# A helical minibinder for an archaeal GNAT acetyltransferase

The target is an archaeal N-acetyltransferase of the GNAT family, and the sequence used may be one domain of it. Its site is a largely nonpolar helical patch bordered by acidic loops. All structures and binding effects described here come from computation, and none has been measured.

Target sequence: MPDDEKIEIRFVEEWNTSEIIELYRQGNWWKEEWDKMGILPLISGSFLFAVAYSVRQNKAVGMGRVISDGVSDGYIQDLVILKDYRGKGLGKTVLKSLVDESVKRGLSWIGLIAEPDTEDFYRMEGFEIMNGHTPMIYTRW

Starting binder, 77 residues: MNEEIYRSLLRIAKAGLRIAYENRDEPGAEEVMELYYRAFIAARRAEENPLSDESLEEFRRAVEEAVSALEEMLLRR

Computed backbone of the complex, before any changes:
Amino acid sequence: MPDDEKIEIRFVEEWNTSEIIELYRQGNWWKEEWDKMGILPLISGSFLFAVAYSVRQNKAVGMGRVISDGVSDGYIQDLVILKDYRGKGLGKTVLKSLVDESVKRGLSWIGLIAEPDTEDFYRMEGFEIMNGHTPMIYTRW
Amino acid sequence: MNEEIYRSLLRIAKAGLRIAYENRDEPGAEEVMELYYRAFIAARRAEENPLSDESLEEFRRAVEEAVSALEEMLLRR
């Protein structure tokens, strides 16, 4: 693990498709049958798309995004850091950048669905469990 | 840099890319989407060089090229 590596958080409208696919794989969210042509529209269609860019490696080593119409509500999704870059507070930095930029752009509610066993990470960053609410997914495709 | 023009061009590019993606099975769609990719690269260069009128003009031309290609693709359906 590089100790002095410079990492920049960048909000982008486009990025190298292969790097983004690798990040989705590390989050276990990539389906191999998925159309790679969807990556650019996903990035450009996000209210905010952040990459954690390693200057030394000249590549994205983390990402996260906000889905929103820009009016009031935003949802944070796809927050992931490459395995070799974990444990250095980079996930916190990306999350904080997404929250701060969302607030700056006028959002007044920011939510997410935390992966199992990650609640404390988000709690330390100002999120609380929404008591009495249940995440649900549609299954009649 | 003229922020109003920049923001307007960005909105146009995003809309055009969405339309190209919705028609991704049409002949030529991949080429059109590559032109929008180039336009977003030009947008980033303009944002990184806000005192450069040339960078904003490059962005405008890239969007124009992508939009023209999209129109041609859709009219040939």

The target's helical patch comprises Met37, Gly38, Leu40, Pro41 and Ser44. Loops contribute Glu13, Glu14, Trp15 and Asp35, and a strand adds Arg10. The three-helix binder faces this site with helices 1 and 2 and the loop between them. Every change is made in the binder, on the running best. Both chains have a residue 37, 40 and 44, so ownership matters.

## The glutamate pair and the helical patch

The p.Phe40Leu variant's predicted binding to the target outperforms the starting design. In helix 2, binder Phe40 spans target Glu13, Glu14, Leu40 and Ser44, whereas leucine reaches only Glu14 and Leu40. Meanwhile, binder Lys14 and Arg18 gain hydrogen bonds to the backbone of target Ser44 and Pro41, respectively. The smaller side chain may let helix 1 settle more favorably. This candidate becomes the running best.

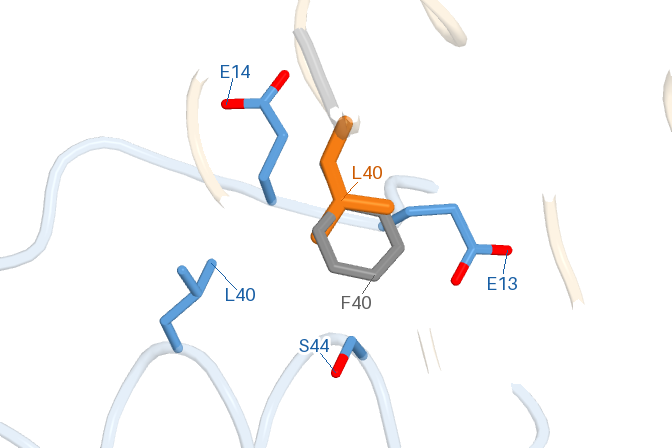
The p.Phe40Leu change beside target Glu13, Glu14, Leu40 and Ser44, with the old side chain gray, the new one orange and target residues blue. Only one of the repeated predictions is pictured each time, with dashes for its possible hydrogen bonds; a bond that most other predictions lack is treated as absent in the text.

Making p.Leu10Asn/p.Lys14Ile/p.Glu30Asn in the binder is expected to lower affinity sharply. Before the changes, binder Leu10 leans on target Glu13, Lys14 forms a salt bridge with Glu13 and a hydrogen bond to the Ser44 backbone, and Glu30 touches target Met37. The variant cannot be placed reliably on the target. Isoleucine can make neither of lysine's polar bonds, a plausible cost, but the three changes cannot be separated.

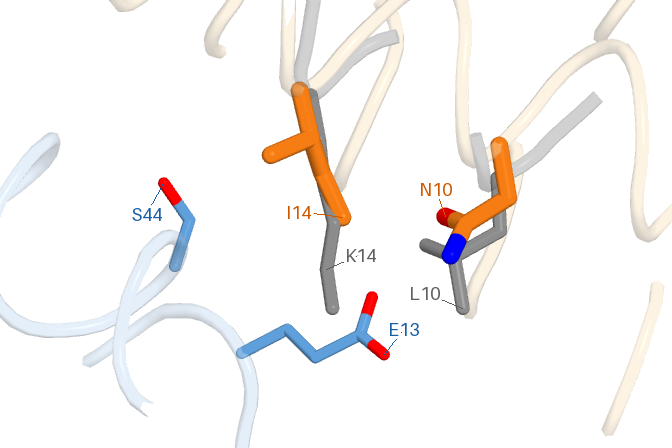
The p.Lys14Ile and p.Leu10Asn changes with target Glu13 and Ser44.

When p.Arg24Leu is introduced into the running best, computed binding declines steeply. From the binder's loop, Arg24 pairs with target Asp35 and lies against Met37. With leucine, the binding geometry becomes uncertain. Leucine could suit a methionine neighbor, so the loss probably reflects arginine's charge or reach.

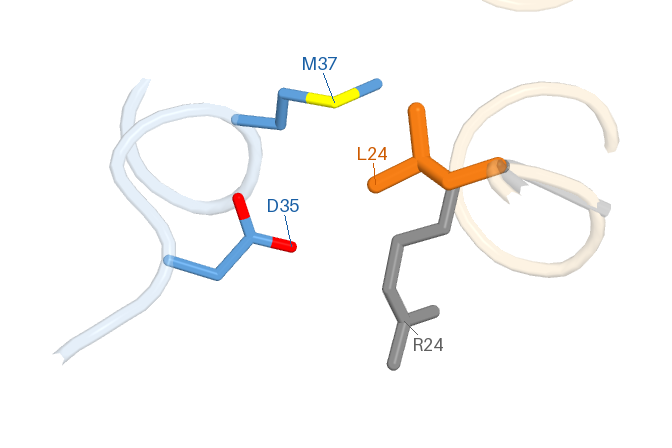
The p.Arg24Leu variant laid onto the earlier design's pose, near target Asp35 and Met37.

The predicted affinity of the p.Leu17Ile variant, set against the running best, comes out far ahead. Both side chains extend from helix 1 onto target Leu40 and Pro41. Elsewhere, binder Met33 now reaches target Leu40 and binder Leu40 reaches target Glu13, while binder Arg18 loses its hydrogen bond. Isoleucine branches closer to the backbone, which may fit the patch more snugly, although the contacts only partly explain so large a gain. The change is carried forward.

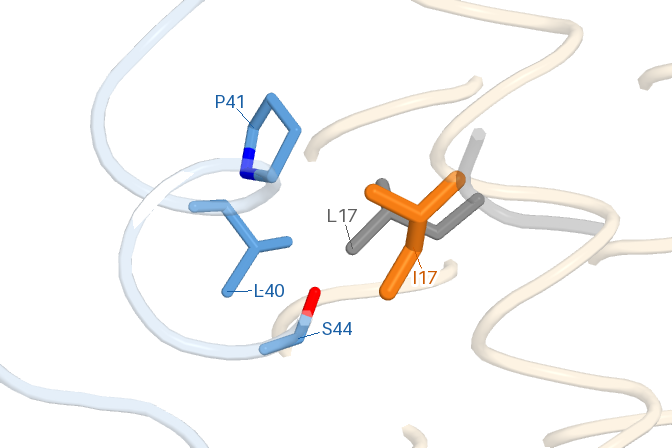
The p.Leu17Ile change with target Leu40, Pro41 and Ser44.

## The helix 2 face and its surroundings

Note on p.Val67Ile: modelled binding stays put. The position lies in binder helix 3, where neither side chain makes lasting contact with the target. The running best keeps valine.

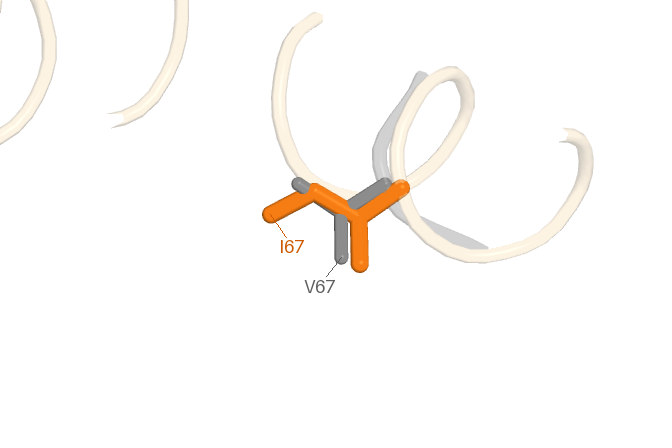
The p.Val67Ile change, with no target residue close enough to draw.

Under p.Leu40Lys, predicted affinity goes down sharply. Binder Leu40 rests against target Glu13 and Glu14, so a positive charge might look complementary, yet the lysine variant finds no dependable placement. Glutamates also offer nonpolar carbon stems. The position probably uses these, and may be too enclosed to accommodate a charged tip.

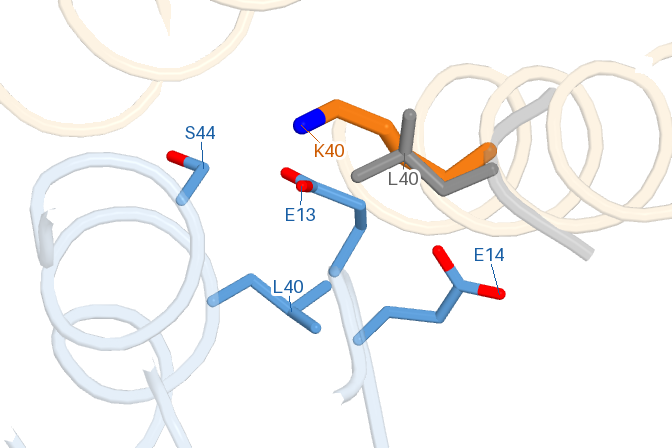
The p.Leu40Lys change among target Glu13, Glu14, Leu40 and Ser44.

The p.Tyr37Ala/p.Pro50Gly/p.Ser52Asp/p.Glu58Arg variant's computed binding parallels the running best. Binder Tyr37 lies against target Glu14 and Leu40, which alanine only grazes. The other positions, in the binder's second loop and helix 3, stay clear of the target. The aromatic ring therefore seems dispensable, unless the distant changes compensate for it. None of these is kept here.

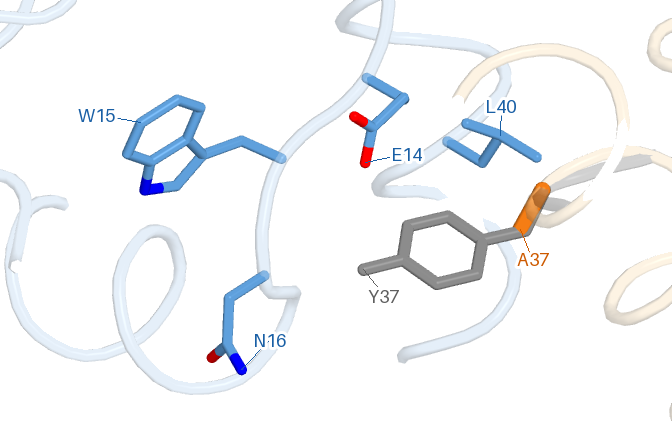
The p.Tyr37Ala change near target Glu14, Trp15, Asn16 and Leu40.

Making p.Tyr21Phe/p.Ala29Tyr/p.Tyr36Val in the binder is expected to lower affinity greatly. Binder Tyr21 covers target Met37, Gly38 and Pro41, while binder Ala29 and Tyr36 just brush target Met37 and Leu40, respectively. No trustworthy complex emerges for the variant. The missing hydroxyl at 21, added bulk at 29 or a weaker helix former at 36 could each contribute.

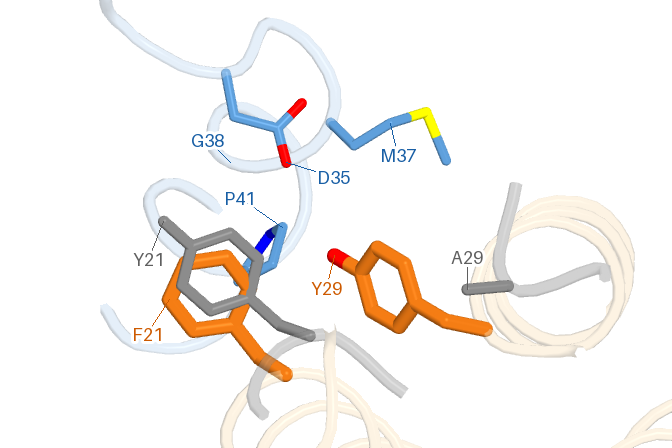
The p.Tyr21Phe and p.Ala29Tyr changes with target Asp35, Met37, Gly38 and Pro41.

When p.Leu40His is introduced into the running best, modelled binding declines steeply. Leucine's fit against target Glu13 and Glu14 gives way to an uncertain arrangement of the two chains. Histidine is polar, like lysine, and flat, like phenylalanine. All three trail leucine, suggesting that this position favors a compact aliphatic side chain.

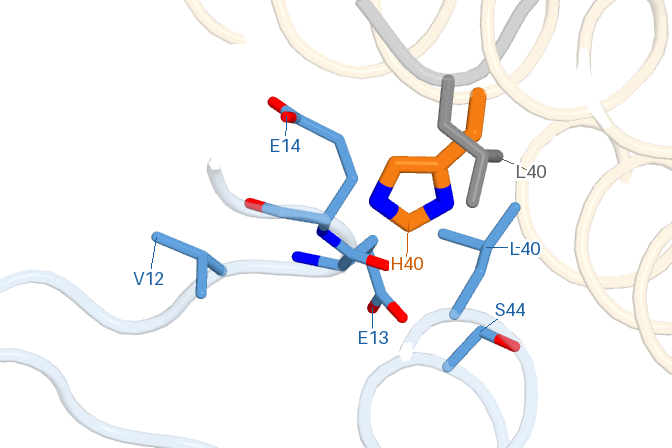
The p.Leu40His variant laid onto the earlier design's pose, near target Glu13, Glu14, Leu40 and Ser44.

## The loop around target Trp15 and the interface rim

The predicted affinity of the p.Tyr37Gln/p.Ala43Arg/p.Pro50Gly/p.Asp53Pro variant, set against the running best, comes out ahead. Binder Gln37 keeps tyrosine's contact with target Leu40 and trades the one with Glu14 for a hydrogen bond to the Trp15 backbone. Binder Arg43 reaches target Glu13, which alanine does not, while Gly50 and Pro53 remain off the interface. An amide suits exposed backbone and arginine suits an acidic rim, but neither change is tested alone. All four are carried forward.

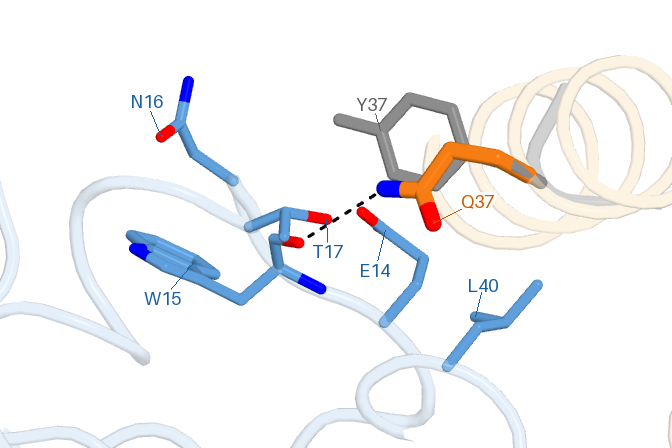
The p.Tyr37Gln change beside target Glu14, Trp15, Asn16 and Leu40.

Note on p.Tyr21Ile/p.Gln37His/p.Ile41His: computed binding goes down a long way. The changes replace binder Tyr21 on the helical patch, Gln37 at the target Trp15 backbone and Ile41 against target Glu14. The variant's position on the target is too doubtful to yield new contacts. This is another poor result involving Tyr21, though again its share is unknown.

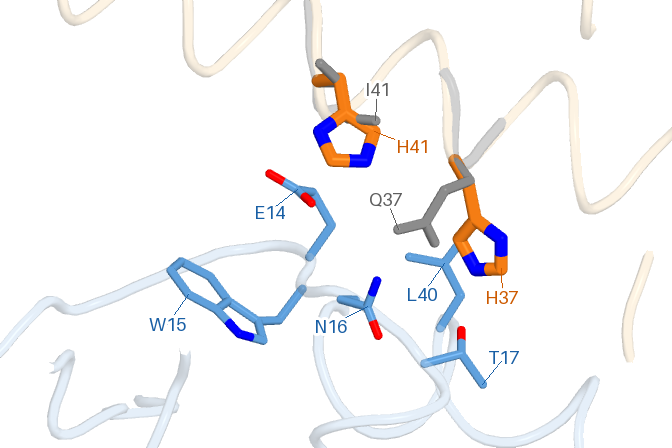
The p.Gln37His and p.Ile41His changes near target Glu14, Trp15 and Leu40, with the variant laid onto the earlier design's pose.

Under p.Glu58Arg, predicted affinity holds steady. Neither residue engages the target from this spot in binder helix 3, so reversing the charge offers no evident benefit, even with an acidic site. Glutamate stays.

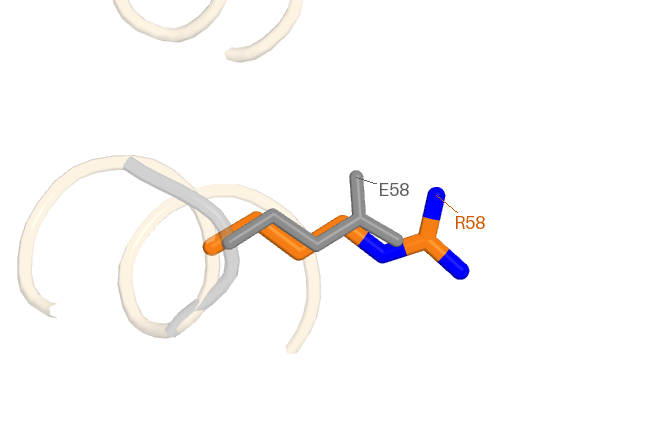
The p.Glu58Arg change, with no target residue near enough to be shown.

The p.Tyr36Trp variant's modelled binding parallels the running best. Binder Tyr36 only skims target Leu40, and the larger tryptophan does the same. This edge of helix 2 apparently has room for extra bulk but little use for it, and tyrosine is retained.

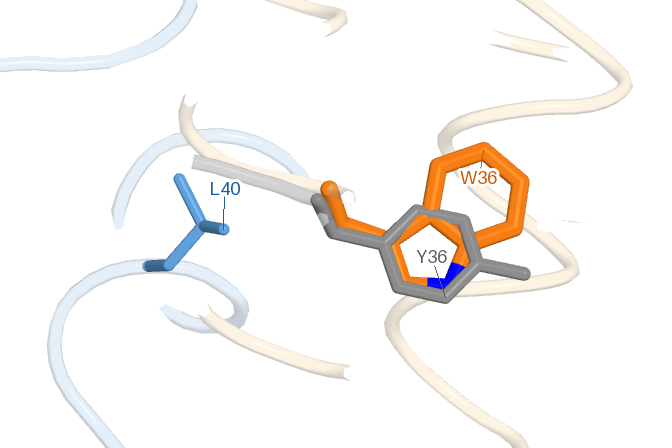
The p.Tyr36Trp change beside target Leu40.

## The center of the interface and its charged flanks

Making p.Leu10Ile/p.Ile17Thr/p.Leu40Phe in the binder is expected to lower affinity greatly. Binder Ile10 loses leucine's contact with target Glu13. Thr17 still meets target Leu40 and Pro41, but brings a hydroxyl to a nonpolar surface. Phe40 extends beyond the glutamates to target Leu40 and Ser44, and binder Gln37 gains a hydrogen bond to target Glu14. The extra contacts do not rescue the candidate. Phenylalanine's earlier deficit against leucine makes it a likely contributor, though perhaps not the only one.

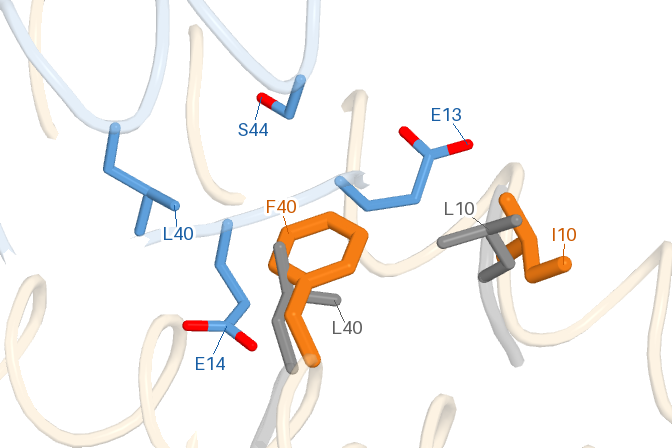
The p.Leu40Phe and p.Leu10Ile changes with target Glu13, Glu14, Leu40 and Ser44.

When p.Ile5Glu/p.Ser52Asp/p.Val67Ile is introduced into the running best, predicted binding improves. None of these positions holds a contact with the target, before or after. At the interface, binder Arg44 gains contact with target Trp15, and binder Lys14 loses its hydrogen bond to the target Ser44 backbone. The contacts leave the gain largely unexplained. Ile67 alone and Asp52 in another combination make little difference earlier, but that does not establish Glu5 as the cause. All three are kept.

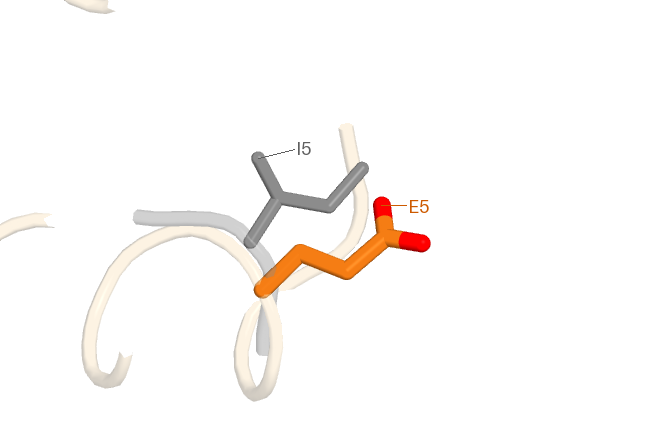
The p.Ile5Glu change, with no target residue within drawing range.

The computed affinity of the p.Arg24Glu variant, set against the running best, comes out far behind. By now, binder Arg24 touches target Met37 without a steady salt bridge to Asp35. Glutamate preserves the Met37 contact but sets a negative charge beside Asp35, and binder Arg44 loses touch with target Trp15. Repulsion is a likely factor. Since neutral leucine also fares badly, positive charge seems useful here even without a fixed ion pair.

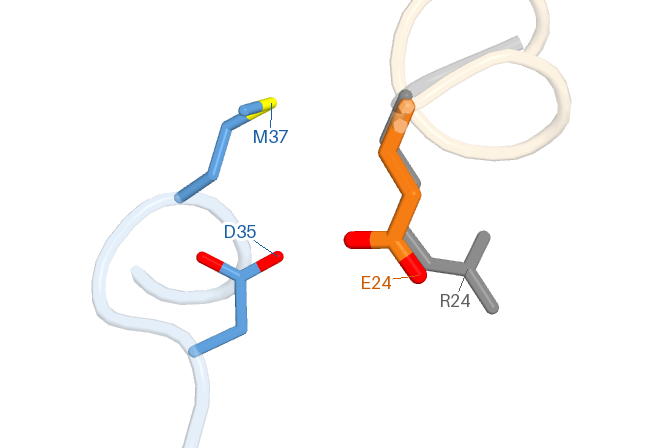
The p.Arg24Glu change with target Asp35 and Met37.

Note on p.Arg44Met: predicted binding goes down sharply. Binder Arg44 forms a salt bridge with target Glu14 and lies against Trp15, despite sitting near the like-charged target Arg10. Methionine avoids that repulsion and touches target Val12 and Glu14, but gives up both the bridge and Trp15. Binder Met33 also slips off target Met37. Binder Arg43 gains a salt bridge to target Glu13, which apparently cannot make up for these losses.

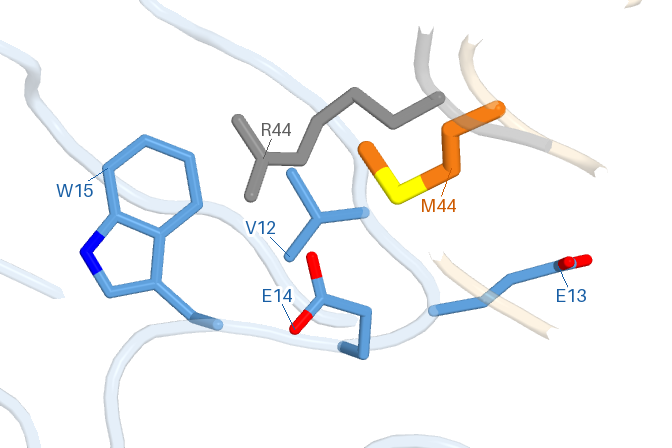
The p.Arg44Met change among target Val12, Glu13, Glu14 and Trp15.

Under p.Met33Lys, modelled affinity goes down steeply. Binder Met33 nestles against target Met37, Leu40 and Pro41, and the lysine variant has no credible docked arrangement. Lysine is similarly long and flexible, so the likely problem is burying its charge in a nonpolar patch.

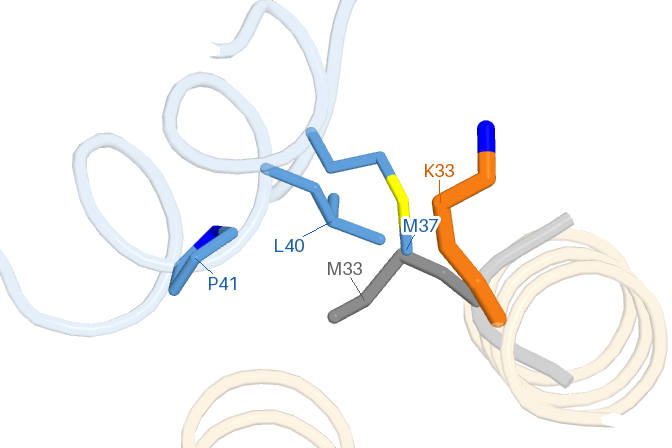
The p.Met33Lys change with target Met37, Leu40 and Pro41.

## What the target wants from a binder

The best design overall carries p.Ile5Glu/p.Leu17Ile/p.Tyr37Gln/p.Phe40Leu/p.Ala43Arg/p.Pro50Gly/p.Ser52Asp/p.Asp53Pro/p.Val67Ile. It is predicted to bind far better than the start, with a confidently modelled interface in which binder Gln37 hydrogen-bonds to target Glu14 as well as the Trp15 backbone.

Final binder: MNEEEYRSLLRIAKAGIRIAYENRDEPGAEEVMELYQRALIARRRAEENGLDPESLEEFRRAVEEAISALEEMLLRR

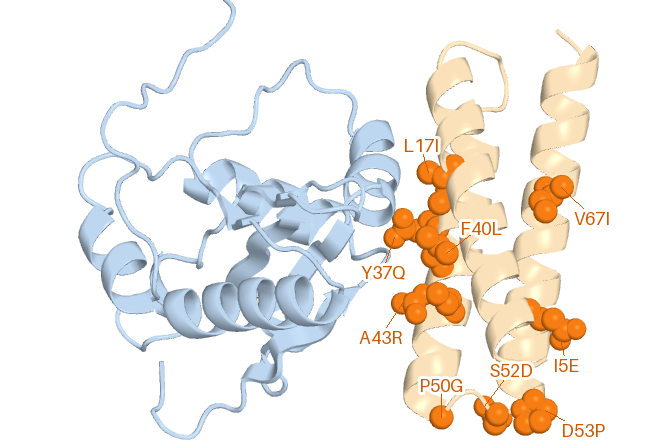
The final complex, with the target pale blue, the binder pale orange and side chains that differ from the start as orange spheres.

The predictions favor a nonpolar center of well-chosen shape: binder Ile17 and Met33 on the target's helical patch, and binder Leu40 against target Glu13 and Glu14. Around it they favor positive charge, with binder Arg24 near target Asp35 and binder Arg44 at target Glu14 and Trp15.

Support is less direct for binder Leu10, Lys14 and Arg43 at target Glu13, for Tyr21 over the helical patch, and for Gln37 and Ile41 beside target Glu14, because these change only in combinations. Binder positions 36, 58 and 67 tolerate the substitutions tried.

The predictions argue against lysine at binder position 33, against lysine, histidine or phenylalanine at 40, and against giving up arginine at 24 or 44. At this site, they reward matching shape and charge more than adding bulk or contacts.